Fitting an antibody to a tRNA pseudouridine synthase, edit by edit

The target here is a tRNA pseudouridine synthase from Chloroflexota, an enzyme of the family that converts uridine in tRNA to pseudouridine. The chain shown may be only one domain of it. The binder is an antibody Fv, with a heavy chain (HC) and a light chain (LC), each numbered straight along its own sequence.

Target: MTGQDRYRATIEYDGTDFLGFQIQARGRTVQGEIEKTLQQVTQSSVRLDGAGRTDTGVHATGQVIAFNVKWKHSLTDLQRALNANLPDDIVISDLKL

Starting design: VH: EVQLLESGGDLIQPGGSLRLSCAASGVTISSYSVSWVRQAPGKGLEWVSIITPDGSTHYADSVKGRFTISRDNSKNTLYLQMHSLRAEDTAVYYCARRADDGKSYVWGKGTTVTVSS VL: DIVMTQSPSFLSASVGDRVTITCRASQGISRFLAWYQQKPGKAPKLLIQALGRLASGVPSRFSGSGSGTEFTLTISSLQPEDFATYYCQQVYKYPRTFGQGTKVEIK

Modelled complex:
Amino acid sequence: MTGQDRYRATIEYDGTDFLGFQIQARGRTVQGEIEKTLQQVTQSSVRLDGAGRTDTGVHATGQVIAFNVKWKHSLTDLQRALNANLPDDIVISDLKL
Amino acid sequence: EVQLLESGGDLIQPGGSLRLSCAASGVTISSYSVSWVRQAPGKGLEWVSIITPDGSTHYADSVKGRFTISRDNSKNTLYLQMHSLRAEDTAVYYCARRADDGKSYVWGKGTTVTVSS
Amino acid sequence: DIVMTQSPSFLSASVGDRVTITCRASQGISRFLAWYQQKPGKAPKLLIQALGRLASGVPSRFSGSGSGTEFTLTISSLQPEDFATYYCQQVYKYPRTFGQGTKVEIK
Repeated sequence: MTGQDRYRATIEYDGTDFLGFQIQARGRTVQGEIEKTLQQVTQSSVRLDGAGRTDTGVHATGQVIAFNVKWKHSLTDLQRALNANLPDDIVISDLKL
Repeated sequence: EVQLLESGGDLIQPGGSLRLSCAASGVTISSYSVSWVRQAPGKGLEWVSIITPDGSTHYADSVKGRFTISRDNSKNTLYLQMHSLRAEDTAVYYCARRADDGKSYVWGKGTTVTVSS
Repeated sequence: DIVMTQSPSFLSASVGDRVTITCRASQGISRFLAWYQQKPGKAPKLLIQALGRLASGVPSRFSGSGSGTEFTLTISSLQPEDFATYYCQQVYKYPRTFGQGTKVEIK
């Protein structure tokens, strides 16, 4: 698709209040919160590509995620916007093209 | 307005049983993990138990086998069933969970359990 | 169980002072440590979430740092409302143990 770039980032999360990483039919998941936040920030539906999986309640310190999105501002702006809108139990770092 | 309200604390003899309740309003009790934390008079905080969104439970070593955490989603209420109570279980018991915005914690006002002969 | 040791246990300070409280874990806990404030007769209040995020409504004079086994809560300029007891809690493994507390009193 024209205008989309592929991004890669590292996430850290406190797994206590999540049903795990992967989206389920119901409940709060890390993937779900990140995709929701990506939609809020970029105004487009974004699906994360498969990173490692974690079970309910499991923490992550360096899990890698990737996604494709159209973003017309800096990498720093995207990372800052994502972290500002994410719940406090998820942090994104090392955002790259 | 989000509130957690504990109840069921009482004066009871050693070996007795009590059930504490934590009624939630403004949040769904099952959406986030909910914890029991206690504080003995003049002492620090002690983590007691947690129930996770998927229903898994965990306990402090000091209460394993004697305390059971549970929730009733239809009543939006968390419980702590306590058996074989000991003097060292004397404390104010709080329930707590993350607020739905993910940016703060909600604590109840606490309920007092006194275990004395 | 992971033992959390705070230092100092007691601290006397004046308004405007920079205050530093440390918390040491008996084994590595990455960044999964939270800080709480408690005033007499009140429930605890979350200050710093795991991963170092400042909780909503908490003044920016509070900050947390550290990873692994050693962590620091800093109050950059102590205010009258900051006289309280402070607790760390590891949220890395169950049971999610607290430190013994640090009481900050007026000098």

Everything below, structures and outcomes alike, was computed; no binding was measured, and whether any of these designs really binds is unknown.

In its modelled pose, the starting antibody sat on a strongly acidic surface. HC Arg98 formed salt bridges with the target's Asp14, Asp17 and Asp89, HC Lys103 paired with Asp88, and LC Arg31 paired with Glu12. HC Tyr32 lay against Asp17 and Arg28, while HC Ser33 hydrogen-bonded to Thr16 and Asp17. Amid all that charge was a greasier patch, where LC Phe32 packed against Tyr13, His59 and Thr61, and LC Leu51 against Tyr13 and Val91. LC Arg53 reached the backbone of Asn83, Pro87 and Ile90 and paired with Asp88.

Each variant below was built on the best design so far, the parent, and replaced it only if it was predicted to be better.

The first variant carried HC S33H, LC F32Y and LC L51H. Once these were adopted, the binder was predicted to hold the target much more loosely, so the parent stayed. The model settled on no reliable pose, so there are no new contacts to compare. In the parent, Ser33 is a small residue in the first heavy-chain loop, close to Thr16 and Asp17. One plausible inference is that the bulkier histidine crowded that spot, but the three edits came together and none can be singled out.

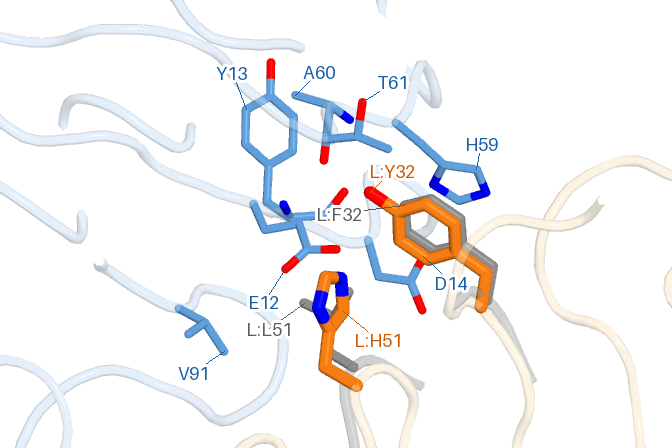
LC F32Y and LC L51H laid onto the earlier design's pose, with the old side chains in gray, the new ones in orange and target residues including Glu12, Tyr13, His59 and Val91 in blue. Each close-up shows one of several predicted models, with close polar atoms joined by dashes; the text counts only contacts that most of the models share.

Next came HC P53V, HC D54V and LC Y92E. Applied to this binder, they were predicted to yield a looser binder of the target, and the parent was kept. In the second heavy-chain loop, Pro53 had rested on Asp17, whereas Val53 moved to Leu19. Val54 still touched Thr56, as Asp54 had, and LC residue 92 made only slight contact with His59 in either form. HC Tyr32 lost its packing on Asp17 and Arg28, and that loosening may explain the drop.

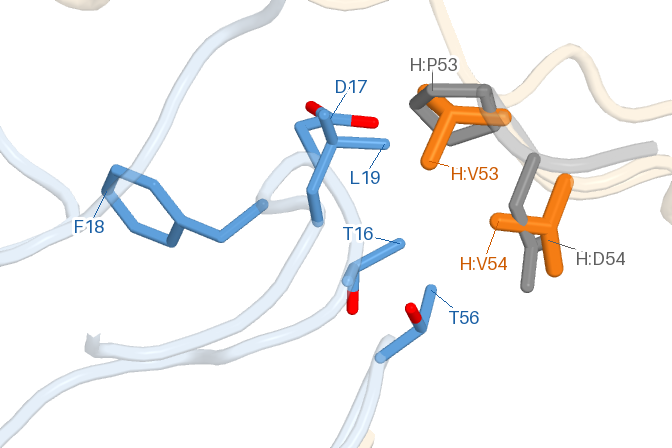
HC P53V and HC D54V, shown with Thr16, Asp17, Phe18, Leu19 and Thr56 of the target.

The next variant combined HC I50V, HC K103D and LC R96I. Taken alone, it may well bind the target far less tightly than the parent, by prediction, and it was not carried forward. No dependable pose emerged here either. In the parent, Lys103, in the third heavy-chain loop, formed a salt bridge with Asp88, and LC Arg96 hydrogen-bonded to Thr16. Aspartate at 103 would put a negative charge where the target is already negative, a likely source of trouble, though the other two edits may have contributed.

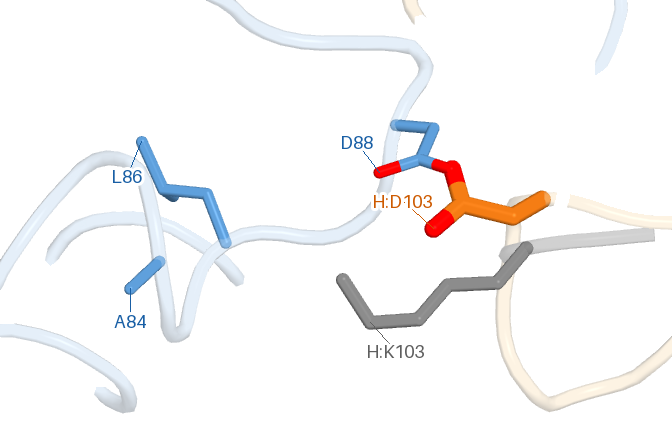
HC K103D laid onto the earlier design's pose, near Ala84, Leu86 and Asp88 of the target.

HC Y32R and HC G102S followed. The annotation for this pair would read: probably a better binder. It became the new parent. Arg32 still packed on Asp17 and Arg28, and it added a salt bridge with Asp17 despite lying close to the like-charged Arg28. Ser102 gave up a backbone-to-backbone hydrogen bond with Asp88 but bonded to Arg28 and packed on Pro87. Arg98 lost its contacts with Asp89. The new charge pairing with Asp17 may have helped, but the two edits were not separated.

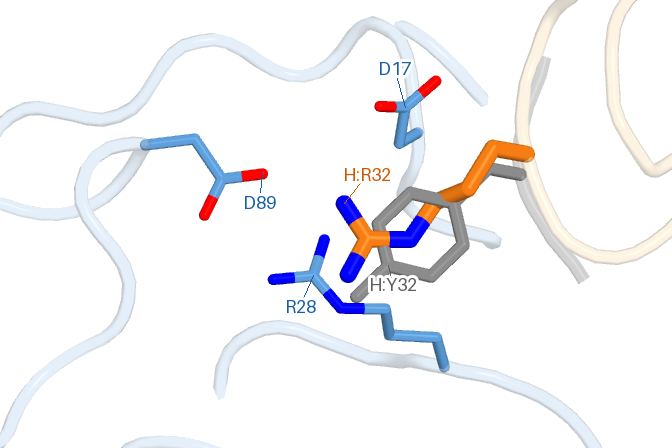
HC Y32R beside Asp17, Arg28 and Asp89 of the target.

On that parent, LC R53Y and LC R96E were tried together. The binder with both edits was predicted to be a weaker hit than the parent, and it was set aside. Arg53, in the second light-chain loop, had hydrogen-bonded to the backbone of Asn83 and Ile90 and paired with Asp88. Tyr53 kept the packing on Asp88 and Val91 but none of those polar links. Glu96 only grazed Thr16, where Arg96 had hydrogen-bonded. The lost positive charge at 53 is a reasonable suspect.

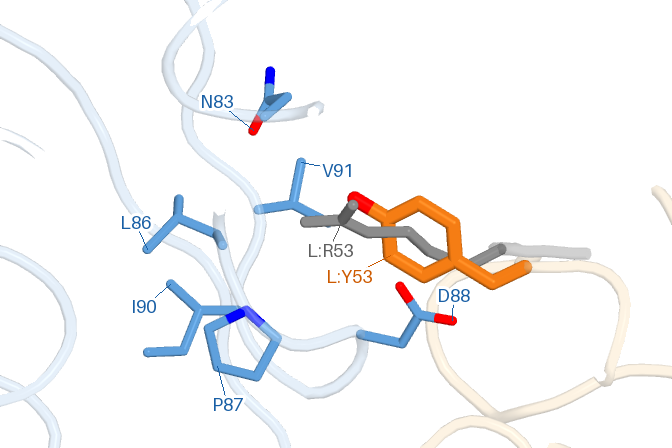
LC R53Y, shown with Asn83, Leu86, Pro87, Asp88, Ile90 and Val91 of the target.

Then came HC R98Q with LC F32W. Once both were adopted, the binder was predicted to hold the target much more loosely, and the parent stayed. Trp32 packed against the same four residues as Phe32 had: Tyr13, Asp14, His59 and Thr61. At HC 98 the change was starker, since Arg98 had bridged Asp14 and Asp17 and Gln98 made only glancing contact with Asp17 and Asp89. Glutamine carries no charge to offer those aspartates, which probably accounts for much of the loss.

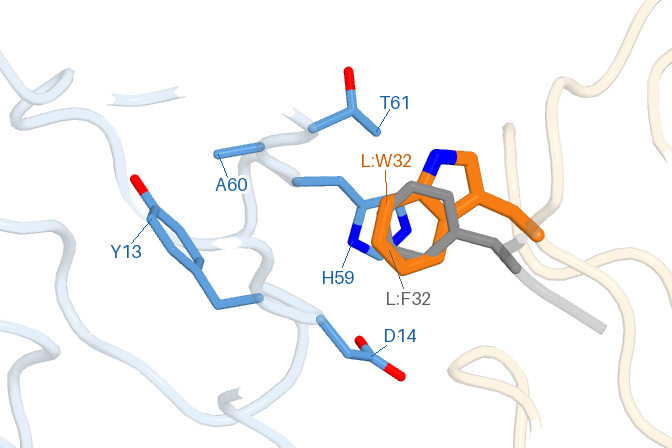
LC F32W among Tyr13, Asp14, His59, Ala60 and Thr61 of the target.

HC S33A and HC K103R were next. Applied to this binder, they were predicted to yield a tighter binder of the target, and the variant became the parent. Ala33 kept its backbone hydrogen bond to Asp17 but lost the serine side chain's bonds. Arg103 kept the salt bridge with Asp88, packed on it as well, and hydrogen-bonded to the backbone of Ala84 and Leu86. Arginine's positive charge and extra hydrogen-bonding capacity suit this spot, which may be the reason.

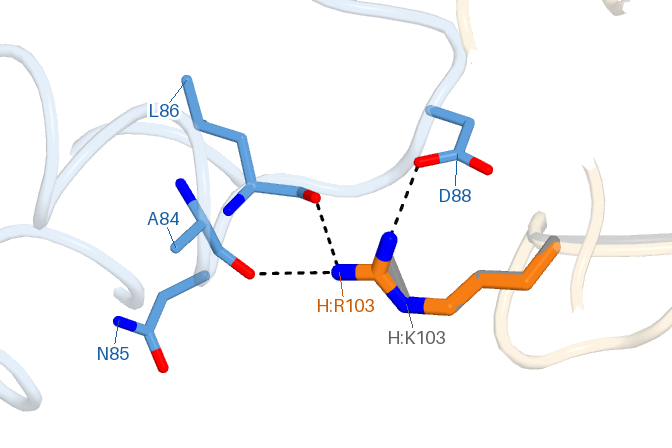
HC K103R near Ala84, Asn85, Leu86 and Asp88 of the target.

The next variant held HC I29V, HC S104T and LC V91K. Taken alone, it may well bind the target about as tightly as the parent, by prediction, so the parent was retained. Neither heavy-chain position touched the target steadily before or after. Lys91, in the third light-chain loop, kept the backbone hydrogen bond to His59 and gained a salt bridge with Asp14. Meanwhile, HC Arg32 lost its salt bridge with Asp17 and LC Arg53 its own with Asp88, so the gains and losses may have roughly cancelled.

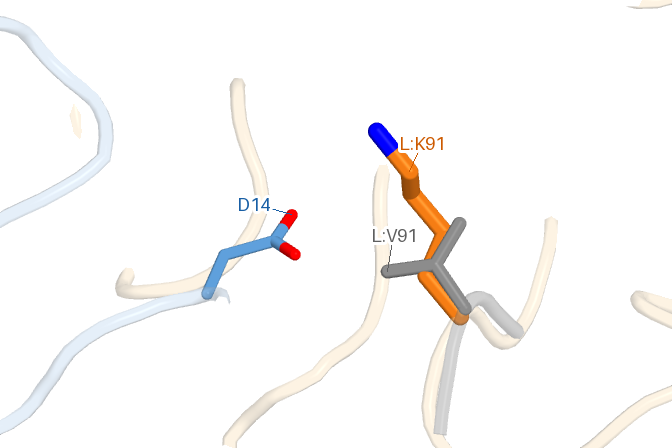
LC V91K with Asp14 of the target.

HC S102E and HC R103L were then paired. The annotation here would read: probably a worse binder. The parent held. Ser102 had hydrogen-bonded to Arg28 and packed on Pro87, while Glu102 just brushed Asp88. Leu103 also made only slight contact with Asp88, losing the salt bridge and backbone hydrogen bonds of Arg103. A negative side chain and a neutral one are likely poor company for a target stretch that includes Asp88 and Asp89.

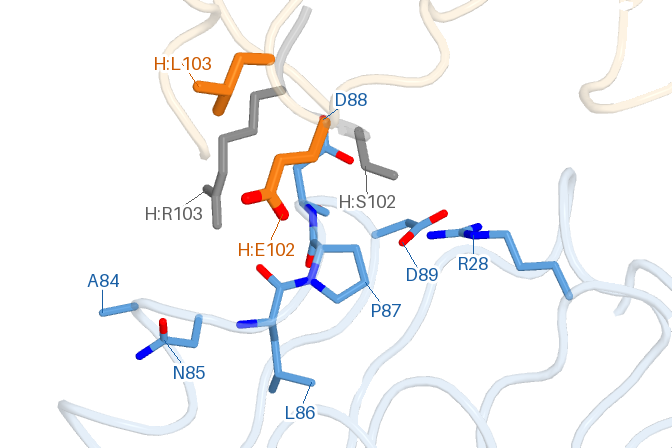
HC S102E and HC R103L, shown with Arg28, Ala84, Asn85, Leu86, Pro87, Asp88 and Asp89 of the target.

HC A33V and LC R31N came next. The binder with both edits was predicted to be a much weaker hit than the parent, and it was not carried forward. Val33 kept the backbone hydrogen bond to Asp17 and even packed on Thr16, though nearby Pro53 lost its packing on Asp17. In the first light-chain loop, Arg31 had formed a salt bridge with Glu12, which Asn31 scarcely touched. Losing that charge pairing may have hurt, but the contacts don't fully explain so large a drop.

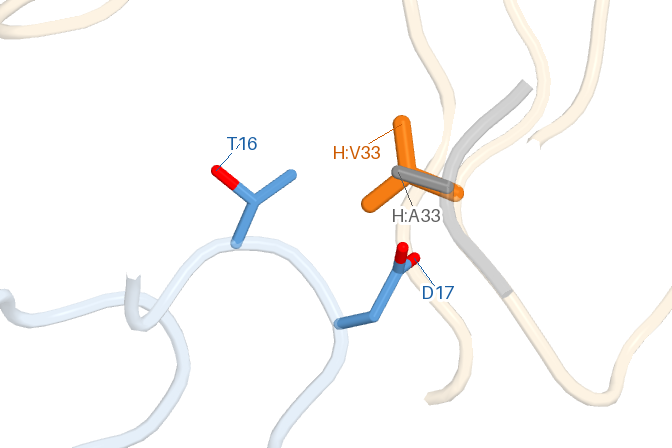
HC A33V beside Thr16 and Asp17 of the target.

The variant after that carried HC S102R and LC L51V. Once both were adopted, the binder was predicted to hold the target much more loosely, and the parent remained. Arg102 found no steady contact, giving up Ser102's hydrogen bond to Arg28 and packing on Pro87. Val51 likewise lost Leu51's packing on Glu12, Tyr13 and Val91. Arg103 also dropped its salt bridge with Asp88. Valine's smaller greasy side chain may simply have filled the light-chain patch less well.

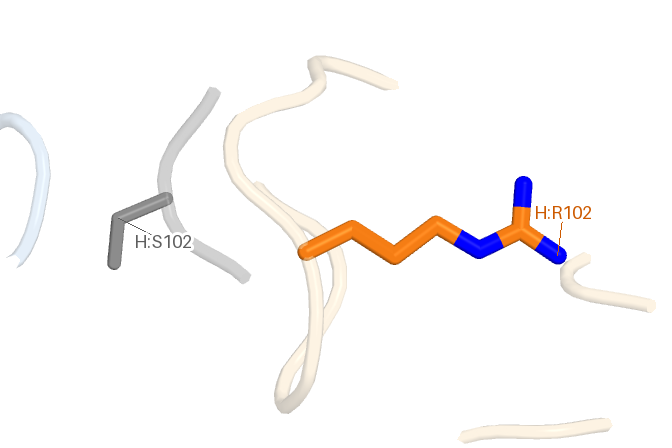
HC S102R with the old binder laid onto the new pose, where no target residue is close enough to be drawn.

LC R31Q and LC F32Y followed. Applied to this binder, they were predicted to yield a looser binder of the target, so the parent stayed. Gln31 made only faint contact with Glu12 in place of a salt bridge. Tyr32 gained hydrogen bonds to the backbone of Tyr13 and Ala60 and still packed on Asp14, His59 and Thr61, but no longer on Tyr13. The missing charge at 31 is a plausible reason, and the new hydrogen bonds evidently did not make up the difference in the prediction.

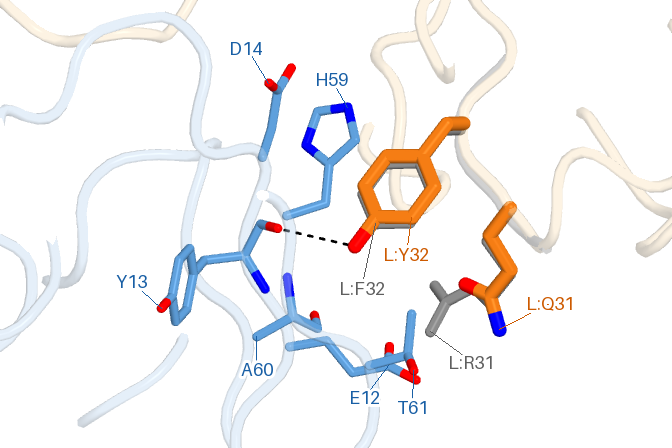
LC R31Q and LC F32Y among Glu12, Tyr13, Asp14, His59, Ala60 and Thr61 of the target.

The next pair was LC F32H and LC R96Y. Taken alone, this variant may well bind the target far less tightly than the parent, by prediction, and it was dropped. His32 packed only on Asp14 and His59, losing Tyr13 and Thr61. Tyr96 kept a hydrogen bond to Thr16 but not Arg96's packing. Histidine's smaller, more polar ring probably suits the patch around Tyr13 less well than phenylalanine.

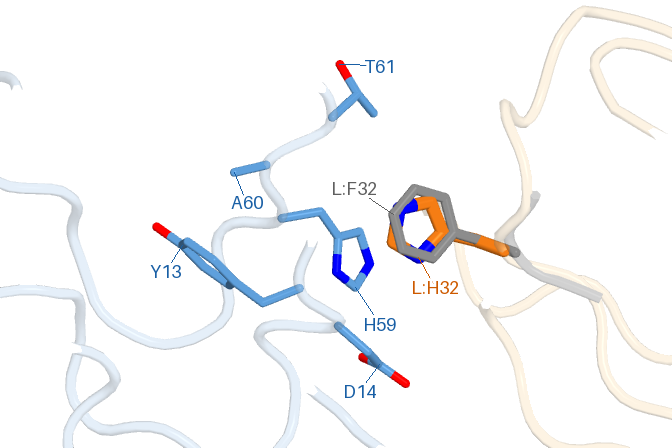
LC F32H with Tyr13, Asp14, His59, Ala60 and Thr61 of the target.

HC V34T, HC A99G and a second appearance of LC V91K made up the next variant. The annotation would read: probably a better binder. It became the parent. Neither heavy-chain position had a steady target contact before or after, and Lys91 showed only the backbone hydrogen bond to His59 that Val91 already had. Arg98 gained a salt bridge with Asp88 and packing on Asp89, but Arg32 and Arg103 lost their salt bridges. The contacts do not clearly explain the gain.

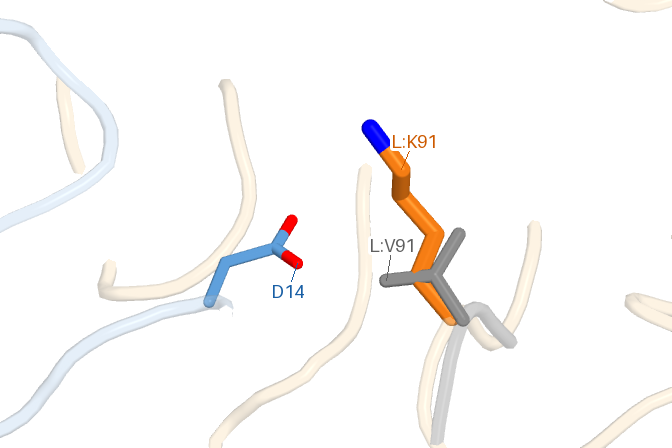
LC V91K with Asp14 of the target.

Then came HC R32A, HC R103G and LC L51A. The binder with all three was predicted to be a much weaker hit than the parent, which therefore stood. No trustworthy pose came out of the model. In the parent, Arg32 packed on Asp17 and Arg28, Arg103 packed on Asn85 and hydrogen-bonded to its backbone, and Leu51 filled the patch by Tyr13 and Val91. All three replacements are small, so the likeliest reading is that too much contact was removed at once.

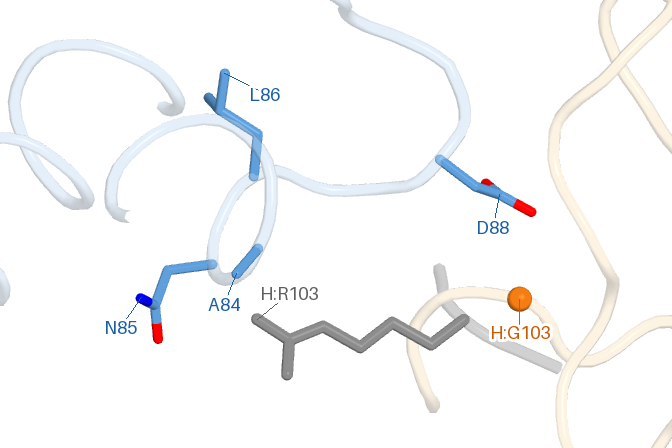
HC R103G near Ala84, Asn85, Leu86 and Asp88 of the target.

That leaves the parent from the HC V34T, HC A99G and LC V91K round as the best design overall, predicted to bind far better than the starting antibody.

Final design: VH: EVQLLESGGDLIQPGGSLRLSCAASGVTISSRATSWVRQAPGKGLEWVSIITPDGSTHYADSVKGRFTISRDNSKNTLYLQMHSLRAEDTAVYYCARRGDDSRSYVWGKGTTVTVSS VL: DIVMTQSPSFLSASVGDRVTITCRASQGISRFLAWYQQKPGKAPKLLIQALGRLASGVPSRFSGSGSGTEFTLTISSLQPEDFATYYCQQKYKYPRTFGQGTKVEIK

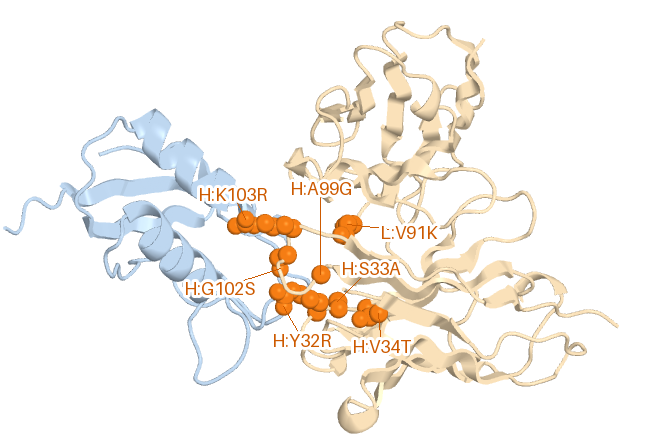
The whole final complex, with the target in pale blue, the binder in pale orange and the side chains that differ from the start as orange spheres.

What does this target want from a binder? Above all, the predictions favor positive charge facing its acidic residues. HC Arg98 is the clearest case, reaching Asp14, Asp17, Asp88 and Asp89 in the final model. HC 103 favors arginine: aspartate, leucine and glycine there all came in losing combinations. LC Arg31 opposite Glu12 and LC Arg53 near Asp88 look worth keeping, as does LC Arg96 by Thr16, though their replacements were never tested alone. Arginine at HC 32 came with a gain, and alanine there with a large loss.

The light chain's greasy patch favors leucine at 51 and phenylalanine at 32, although tryptophan at 32 kept the same contacts and was tried only alongside the loss of Arg98. At HC 33, small seems best: alanine came with a gain, histidine and valine with large losses. At HC 102, serine fared better than glutamate or arginine. The things to avoid, then, are negative side chains facing the aspartates, bulk at HC 33, and trimming the side chains that fill the patch around Tyr13. Because every variant combined edits, these are leanings rather than proofs.